# Substitutions in a nanobody against a WGR domain protein

An aromatic phenylalanine sits beside a lysine in a loop near the C-terminus of the target, a WGR domain protein from Francisellaceae. The binder was a nanobody, numbered here sequentially rather than by an antibody scheme. All structures and effects on binding were computed, and none was measured in a laboratory.

Target sequence: MIELETDTKFYHISIIEDLLGDLLVVCDYGSKLTKFVRRKNIHVASMSEATAVIDRIAKVRGRHGYVKVHLNFKDY

Starting nanobody, the initial working design: QVQLQESGGGLVQAGGSLRLSCAASGSTSNINQVGWYRQAPGKQRELVAVIFASLTSYADSVKGRFTISRDNAKNTVYLQMDSLRPEDTAVYYCNARHVLRPGLDYWGQGTQVTVSS

Computed backbone of the complex, before any changes:
Amino acid sequence: MIELETDTKFYHISIIEDLLGDLLVVCDYGSKLTKFVRRKNIHVASMSEATAVIDRIAKVRGRHGYVKVHLNFKDY
Amino acid sequence: QVQLQESGGGLVQAGGSLRLSCAASGSTSNINQVGWYRQAPGKQRELVAVIFASLTSYADSVKGRFTISRDNAKNTVYLQMDSLRPEDTAVYYCNARHVLRPGLDYWGQGTQVTVSS
């Protein structure tokens, strides 16, 4: 899972395989102050597409002041 | 199956530079996270740097001195090590993780980096 944050907001990105075997880039985001969470699911056809989507999201979030807090790809 | 081959280790004077390479081959389609770990004698293996997509993370002890990068066309990940110190002396291991299978890791054989004062 990738964790991006500002002082007041968070944006978490993960990759899952759903029950149909489809790959999803899952984005959980919201305010740290209210703990309000929204979820966006992005279907991707391959790991290459997942990587490209994640790169695009990280670039956009960086322009909005998000900084990388954690790259947690161990066991979770 | 994934095979990782490390290269670029050696002996260098303090303040010098080395570039480590980790070339991946085999069934690499689900490998999207690559990291460098190191283990000094008598110490536990520690994470040095990790790359996933365009995102990178570094151990505090190497920030500003080491840079991880990836060449997707070559399935190769690099660790550029600058301003080397004797405490950087260790065996450096490349690790690749299967994104969808937690706990499925691939490891290289390790490459020795020795930094003399």

## F52V

Binder Phe52, in CDR2, had no assignable contacts because the starting design lacked a reliable pose. With valine there, the target was predicted to be held about equally tightly. Val52 lay against target Ile2 and Leu71, but the substitution was not kept.

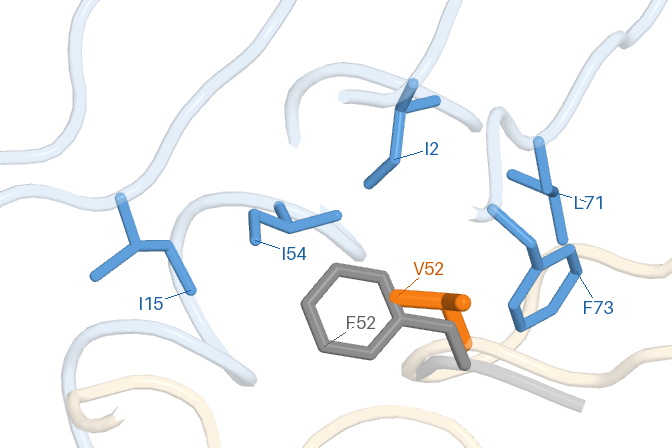
F52V near target Ile2, Ile15 and Leu71, with the old side chain gray, the new one orange and target residues blue. The close-ups each come from a single predicted structure, whose polar contacts are dashed; the text follows the consensus of the predictions, so the two can differ.

## L55E+L100W

This mutant replaced leucines in CDR2 and CDR3, neither with known partners. The predicted effect on affinity was detrimental. The pose remained uncertain, and neither substitution could be blamed individually.

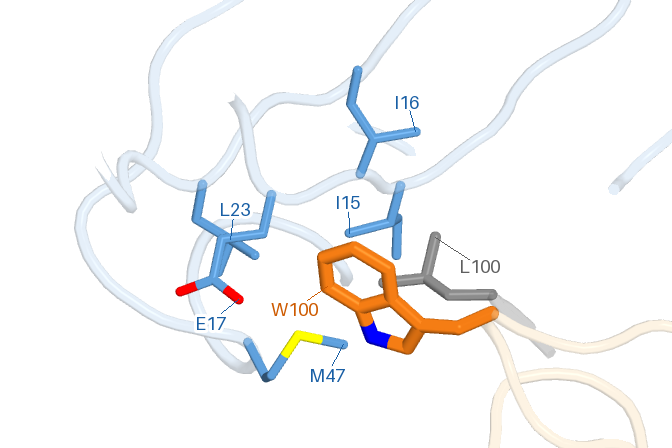
L100W near target Ile15, Ile16 and Glu17, with the old binder laid onto the new pose.

## A53W

Ala53 in CDR2, also without defined contacts, became tryptophan. Predicted affinity decreased relative to the working design. The bulky ring may have been hard to accommodate, but no dependable pose emerged to show this.

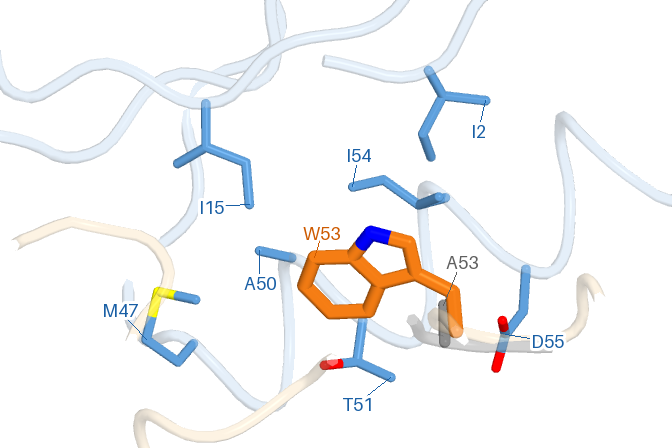
A53W near target Thr51, Ile54 and Asp55.

## V99F

Val99 in CDR3, whose partners were unknown, became phenylalanine. The substitution was predicted to be neutral for binding. The pose stayed unresolved, and the starting sequence remained the working design.

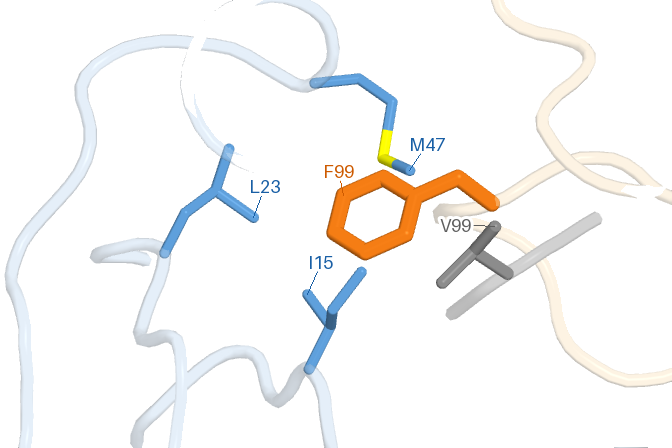
V99F near target Ile15, Leu23 and Met47.

## D105E

Asp105 in CDR3, likewise unplaced, was lengthened by one methylene group. Predicted affinity improved greatly, and this mutant became the working design. Glu105 only grazed target Lys74. Longer reach toward that positive charge may have helped, although so slight a contact hardly explained the gain.

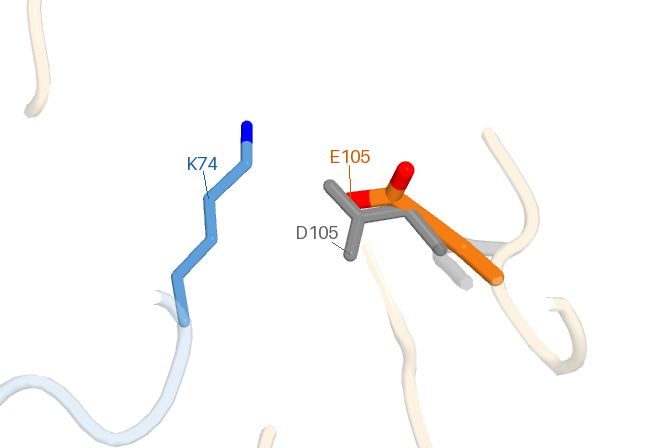
D105E beside target Lys74.

## R101L

Binder Arg101, in CDR3, formed a salt bridge with target Glu17. With leucine in its place, engagement was predicted to fade. Leu101 found no lasting partner, and new packing of binder Leu100 on target Ile16 apparently could not replace the charge pair.

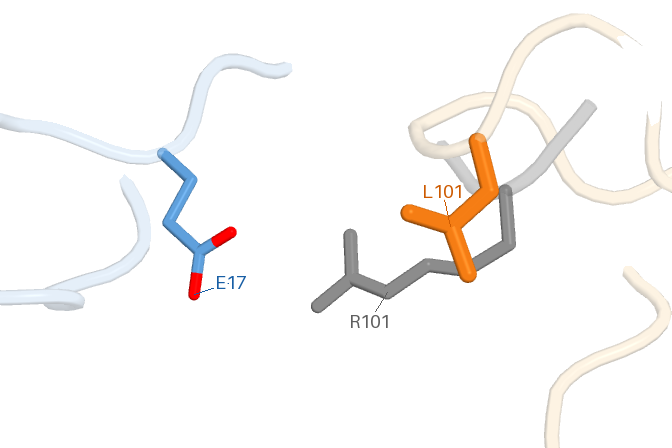
R101L beside target Glu17.

## R101M

Methionine, long and flexible but uncharged, replaced the same salt-bridging arginine. The target was predicted to be held more weakly. Met101 made no persistent contact. Binder Asn32 and Leu100 gained packing on target Thr51 and Met47, respectively, while binder Phe52 left target Leu71 and binder His98 left Met47. Length evidently could not stand in for charge, and arginine stayed.

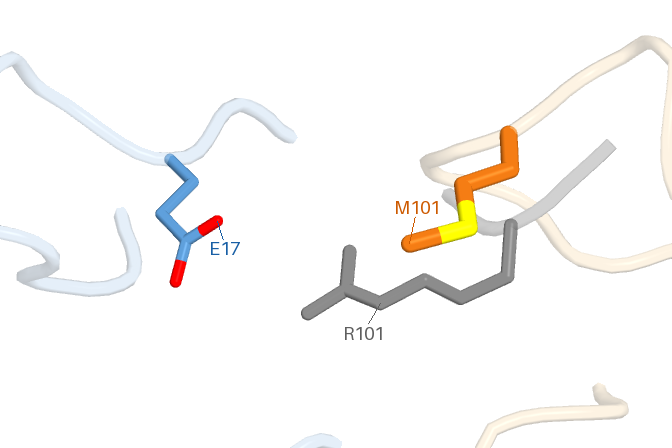
R101M beside target Glu17.

## R97F+G103E

In CDR3, Arg97 rested against target Lys74, while Gly103 had no stable partner. The predicted effect of replacing both was strongly beneficial, and the pair entered the working design.

Phe97 packed on target Phe73 and Lys74, whereas Glu103 made no regular contact. Binder Tyr37 and Asn95 gained hydrogen bonds to Lys74, and binder Leu100 reached target Glu17, though binder Phe52 lost target Leu71. Aromatic packing and a more negative loop near the lysine were both plausible causes, but neither substitution was tested alone.

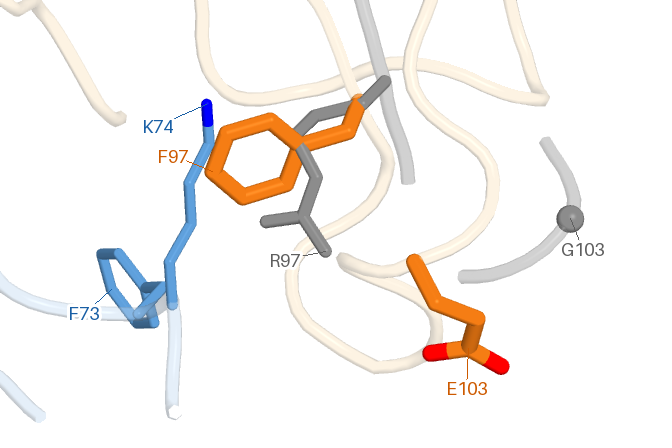
R97F+G103E with target Phe73 and Lys74.

## S29L

Ser29 in CDR1 had no consistent contact with the target. As leucine, it gave a predicted affinity that roughly matched the working design. Leu29 also found nothing to pack against, binder Leu100 lost target Glu17, and serine was retained.

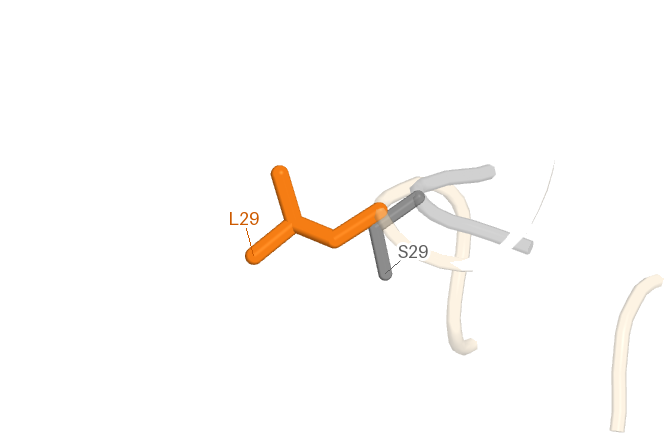
S29L, with no target residue close enough to be drawn.

## V99E

Binder Val99 now packed against target Phe73. Glutamate there was predicted to be highly unfavorable for binding. The model no longer settled on a pose, probably because a carboxylate was costly to bury against a nonpolar surface.

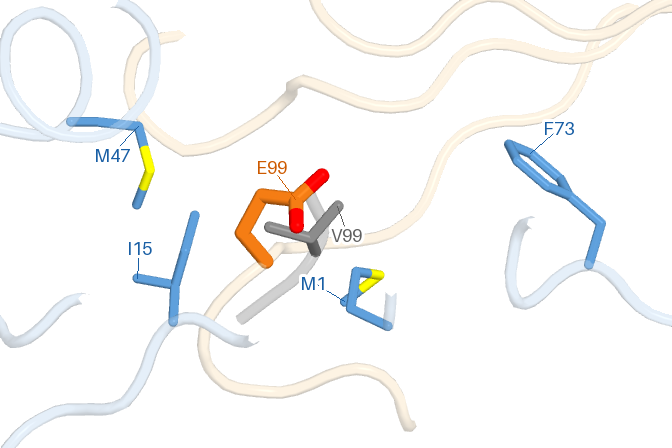
V99E near target Ile15, Met47 and Phe73.

## V99I

Isoleucine added one carbon to the same valine beside target Phe73. Predicted affinity worsened, so valine stayed. Ile99 touched target Ile15, Met47 and Phe73, while binder Phe52 lost Ile15 and gained Leu71. The larger side chain may have crowded its neighbor, so that extra contacts did not mean a better fit. The earlier tolerance of phenylalanine, in a design without a reliable pose, said little about this space.

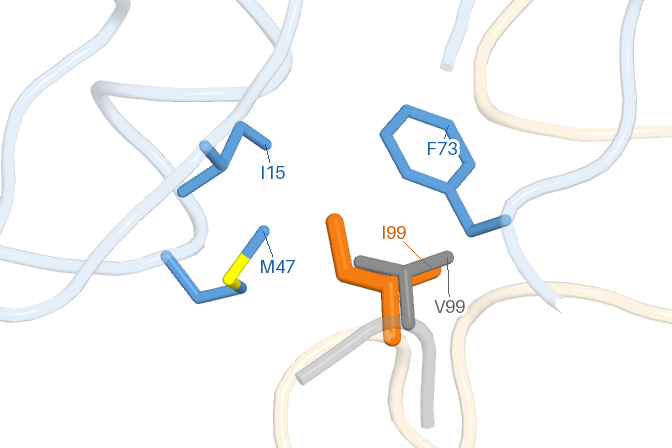
V99I among target Ile15, Met47 and Phe73.

## S54N

Binder Ser54, in CDR2, hydrogen-bonded to target Asp55 through both backbone and side chain. With asparagine, engagement was predicted to weaken, and the mutant was set aside. Asn54 merely brushed Asp55, and binder Leu55 left target Ala58. Binder Phe52 gained target Met47 and Leu71, and binder Leu100 gained target Leu23, but this seemingly did not repay the lost hydrogen bonds, whose geometry probably suited a short hydroxyl side chain.

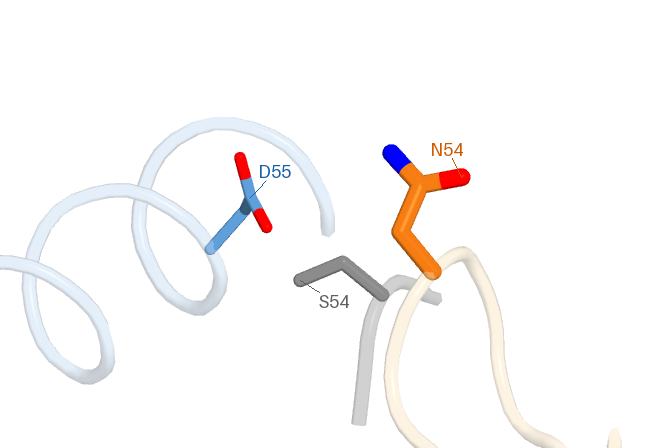
S54N beside target Asp55.

## R101E

This substitution reversed the charge of the binder arginine paired with target Glu17. The target was predicted to be held far more weakly. Glu101 had no stable partner, binder Asn95 lost its hydrogen bond to target Lys74, and binder Leu100 left Glu17. Repulsion between the glutamates probably added to the cost of the missing salt bridge.

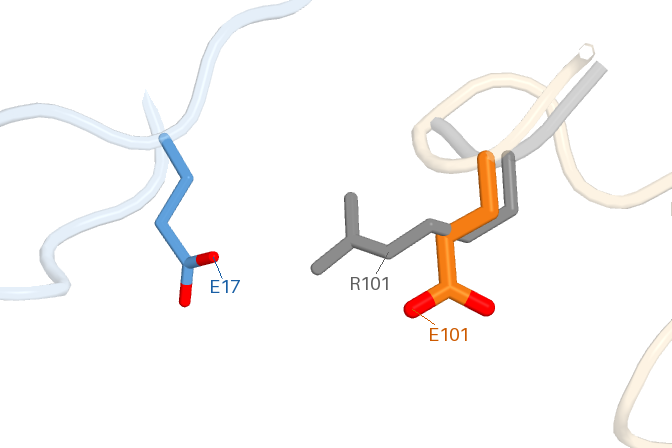
R101E beside target Glu17.

## F52H

In the working design, binder Phe52 nestled among target Ile2, Ile15, Thr51 and Phe73. The predicted effect of histidine on affinity was severely detrimental, and no reliable pose remained. A smaller, more polar ring presumably suited this largely hydrophobic pocket poorly.

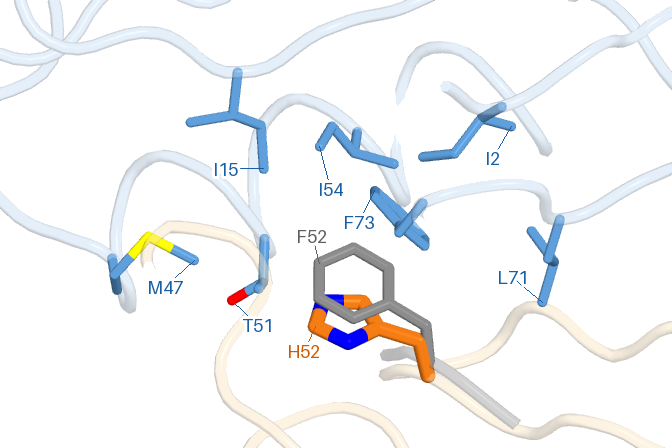
F52H near target Ile2, Ile15, Thr51 and Phe73, with the mutant laid onto the earlier design's pose.

## F52E

Glutamate replaced the same pocket-filling phenylalanine. Predicted affinity fell sharply relative to the working design, and the pose again became uncertain. Together with histidine, and the valine tolerated in the starting design, this suggested a need for nonpolar character. Phe52 was kept.

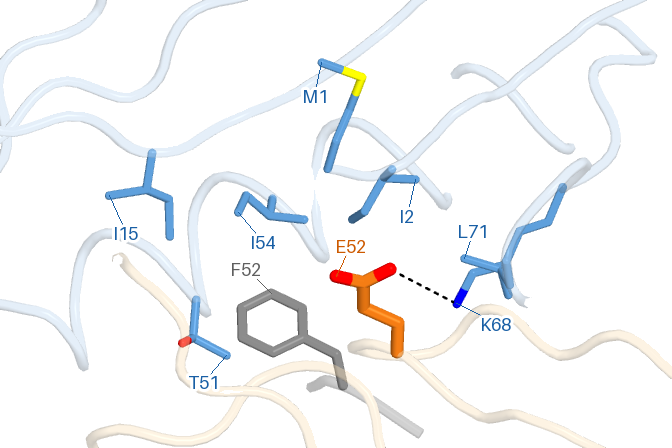
F52E near target Ile2, Ile15, Thr51 and Leu71.

## Q33V

Binder Gln33, in CDR1, lay against target Phe73. Valine was predicted to be favorable for binding and joined the working design. Val33 kept that contact, binder Ser57 gained a hydrogen bond to the backbone of target Leu71, and binder Val99 reached target Met47. A compact hydrocarbon probably suited the ring better than an amide and let neighboring loops settle.

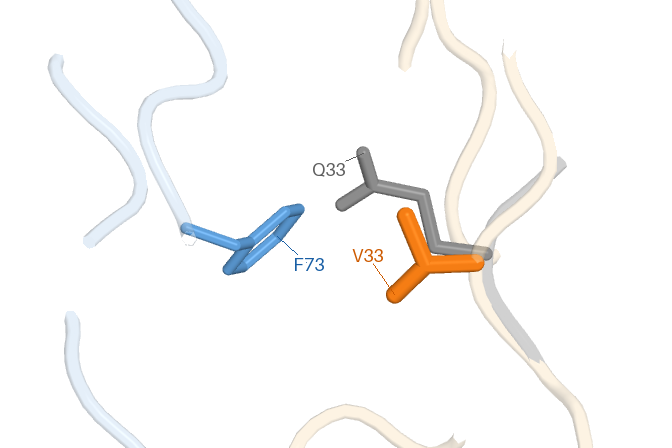
Q33V beside target Phe73.

## V50L

Binder Val50, in CDR2, packed on target Leu71. With leucine, predicted affinity was maintained. Leu50 kept the contact and binder Phe52 gained target Met47, suggesting spare room but no benefit from filling it. Valine was retained.

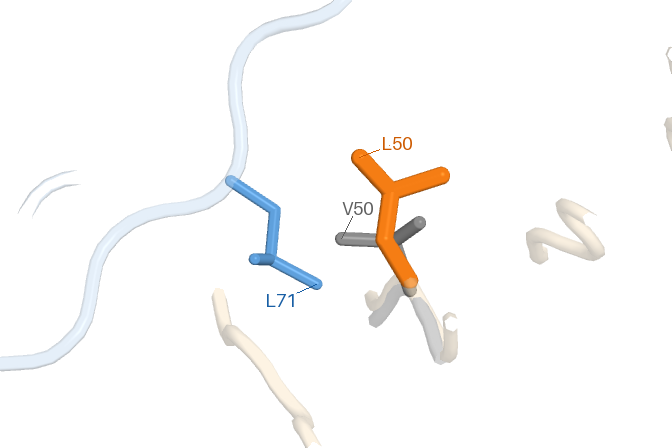
V50L beside target Leu71.

## What the target favored

The best design carried Q33V+R97F+G103E+D105E. It had a confidently modelled interface and was predicted to bind far better than the start.

Final sequence: QVQLQESGGGLVQAGGSLRLSCAASGSTSNINVVGWYRQAPGKQRELVAVIFASLTSYADSVKGRFTISRDNAKNTVYLQMDSLRPEDTAVYYCNAFHVLRPELEYWGQGTQVTVSS

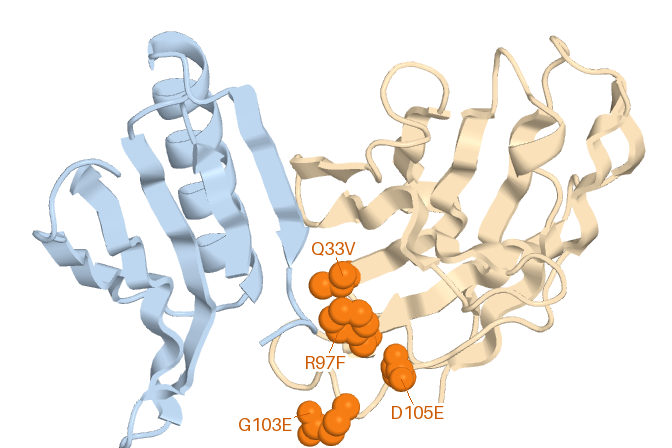
The final complex, with the target pale blue, the binder pale orange and side chains that differ from the start as orange spheres.

The predictions favored a nonpolar center. Binder Val33, Phe52, Phe97 and Val99 surrounded target Phe73, with Phe52 also contacting Ile2, Ile15 and Thr51. Binder Val50 and Leu55 covered target Leu71, and binder Leu100 lay along the target strand from Ile15 to Glu17. Valine and leucine served about equally at position 50, whereas position 99 preferred valine to isoleucine.

Around that center, they favored matched polar partners: binder Arg101 for target Glu17, and a small serine at binder position 54 for target Asp55. Target Lys74 took a hydrogen bond from binder Asn95 and a salt bridge from binder Glu105.

They disfavored polar or charged residues at binder position 52, an acid at 99, a longer amide at 54, tryptophan at 53 (on an uncertain pose), and any loss or reversal of the positive charge at 101.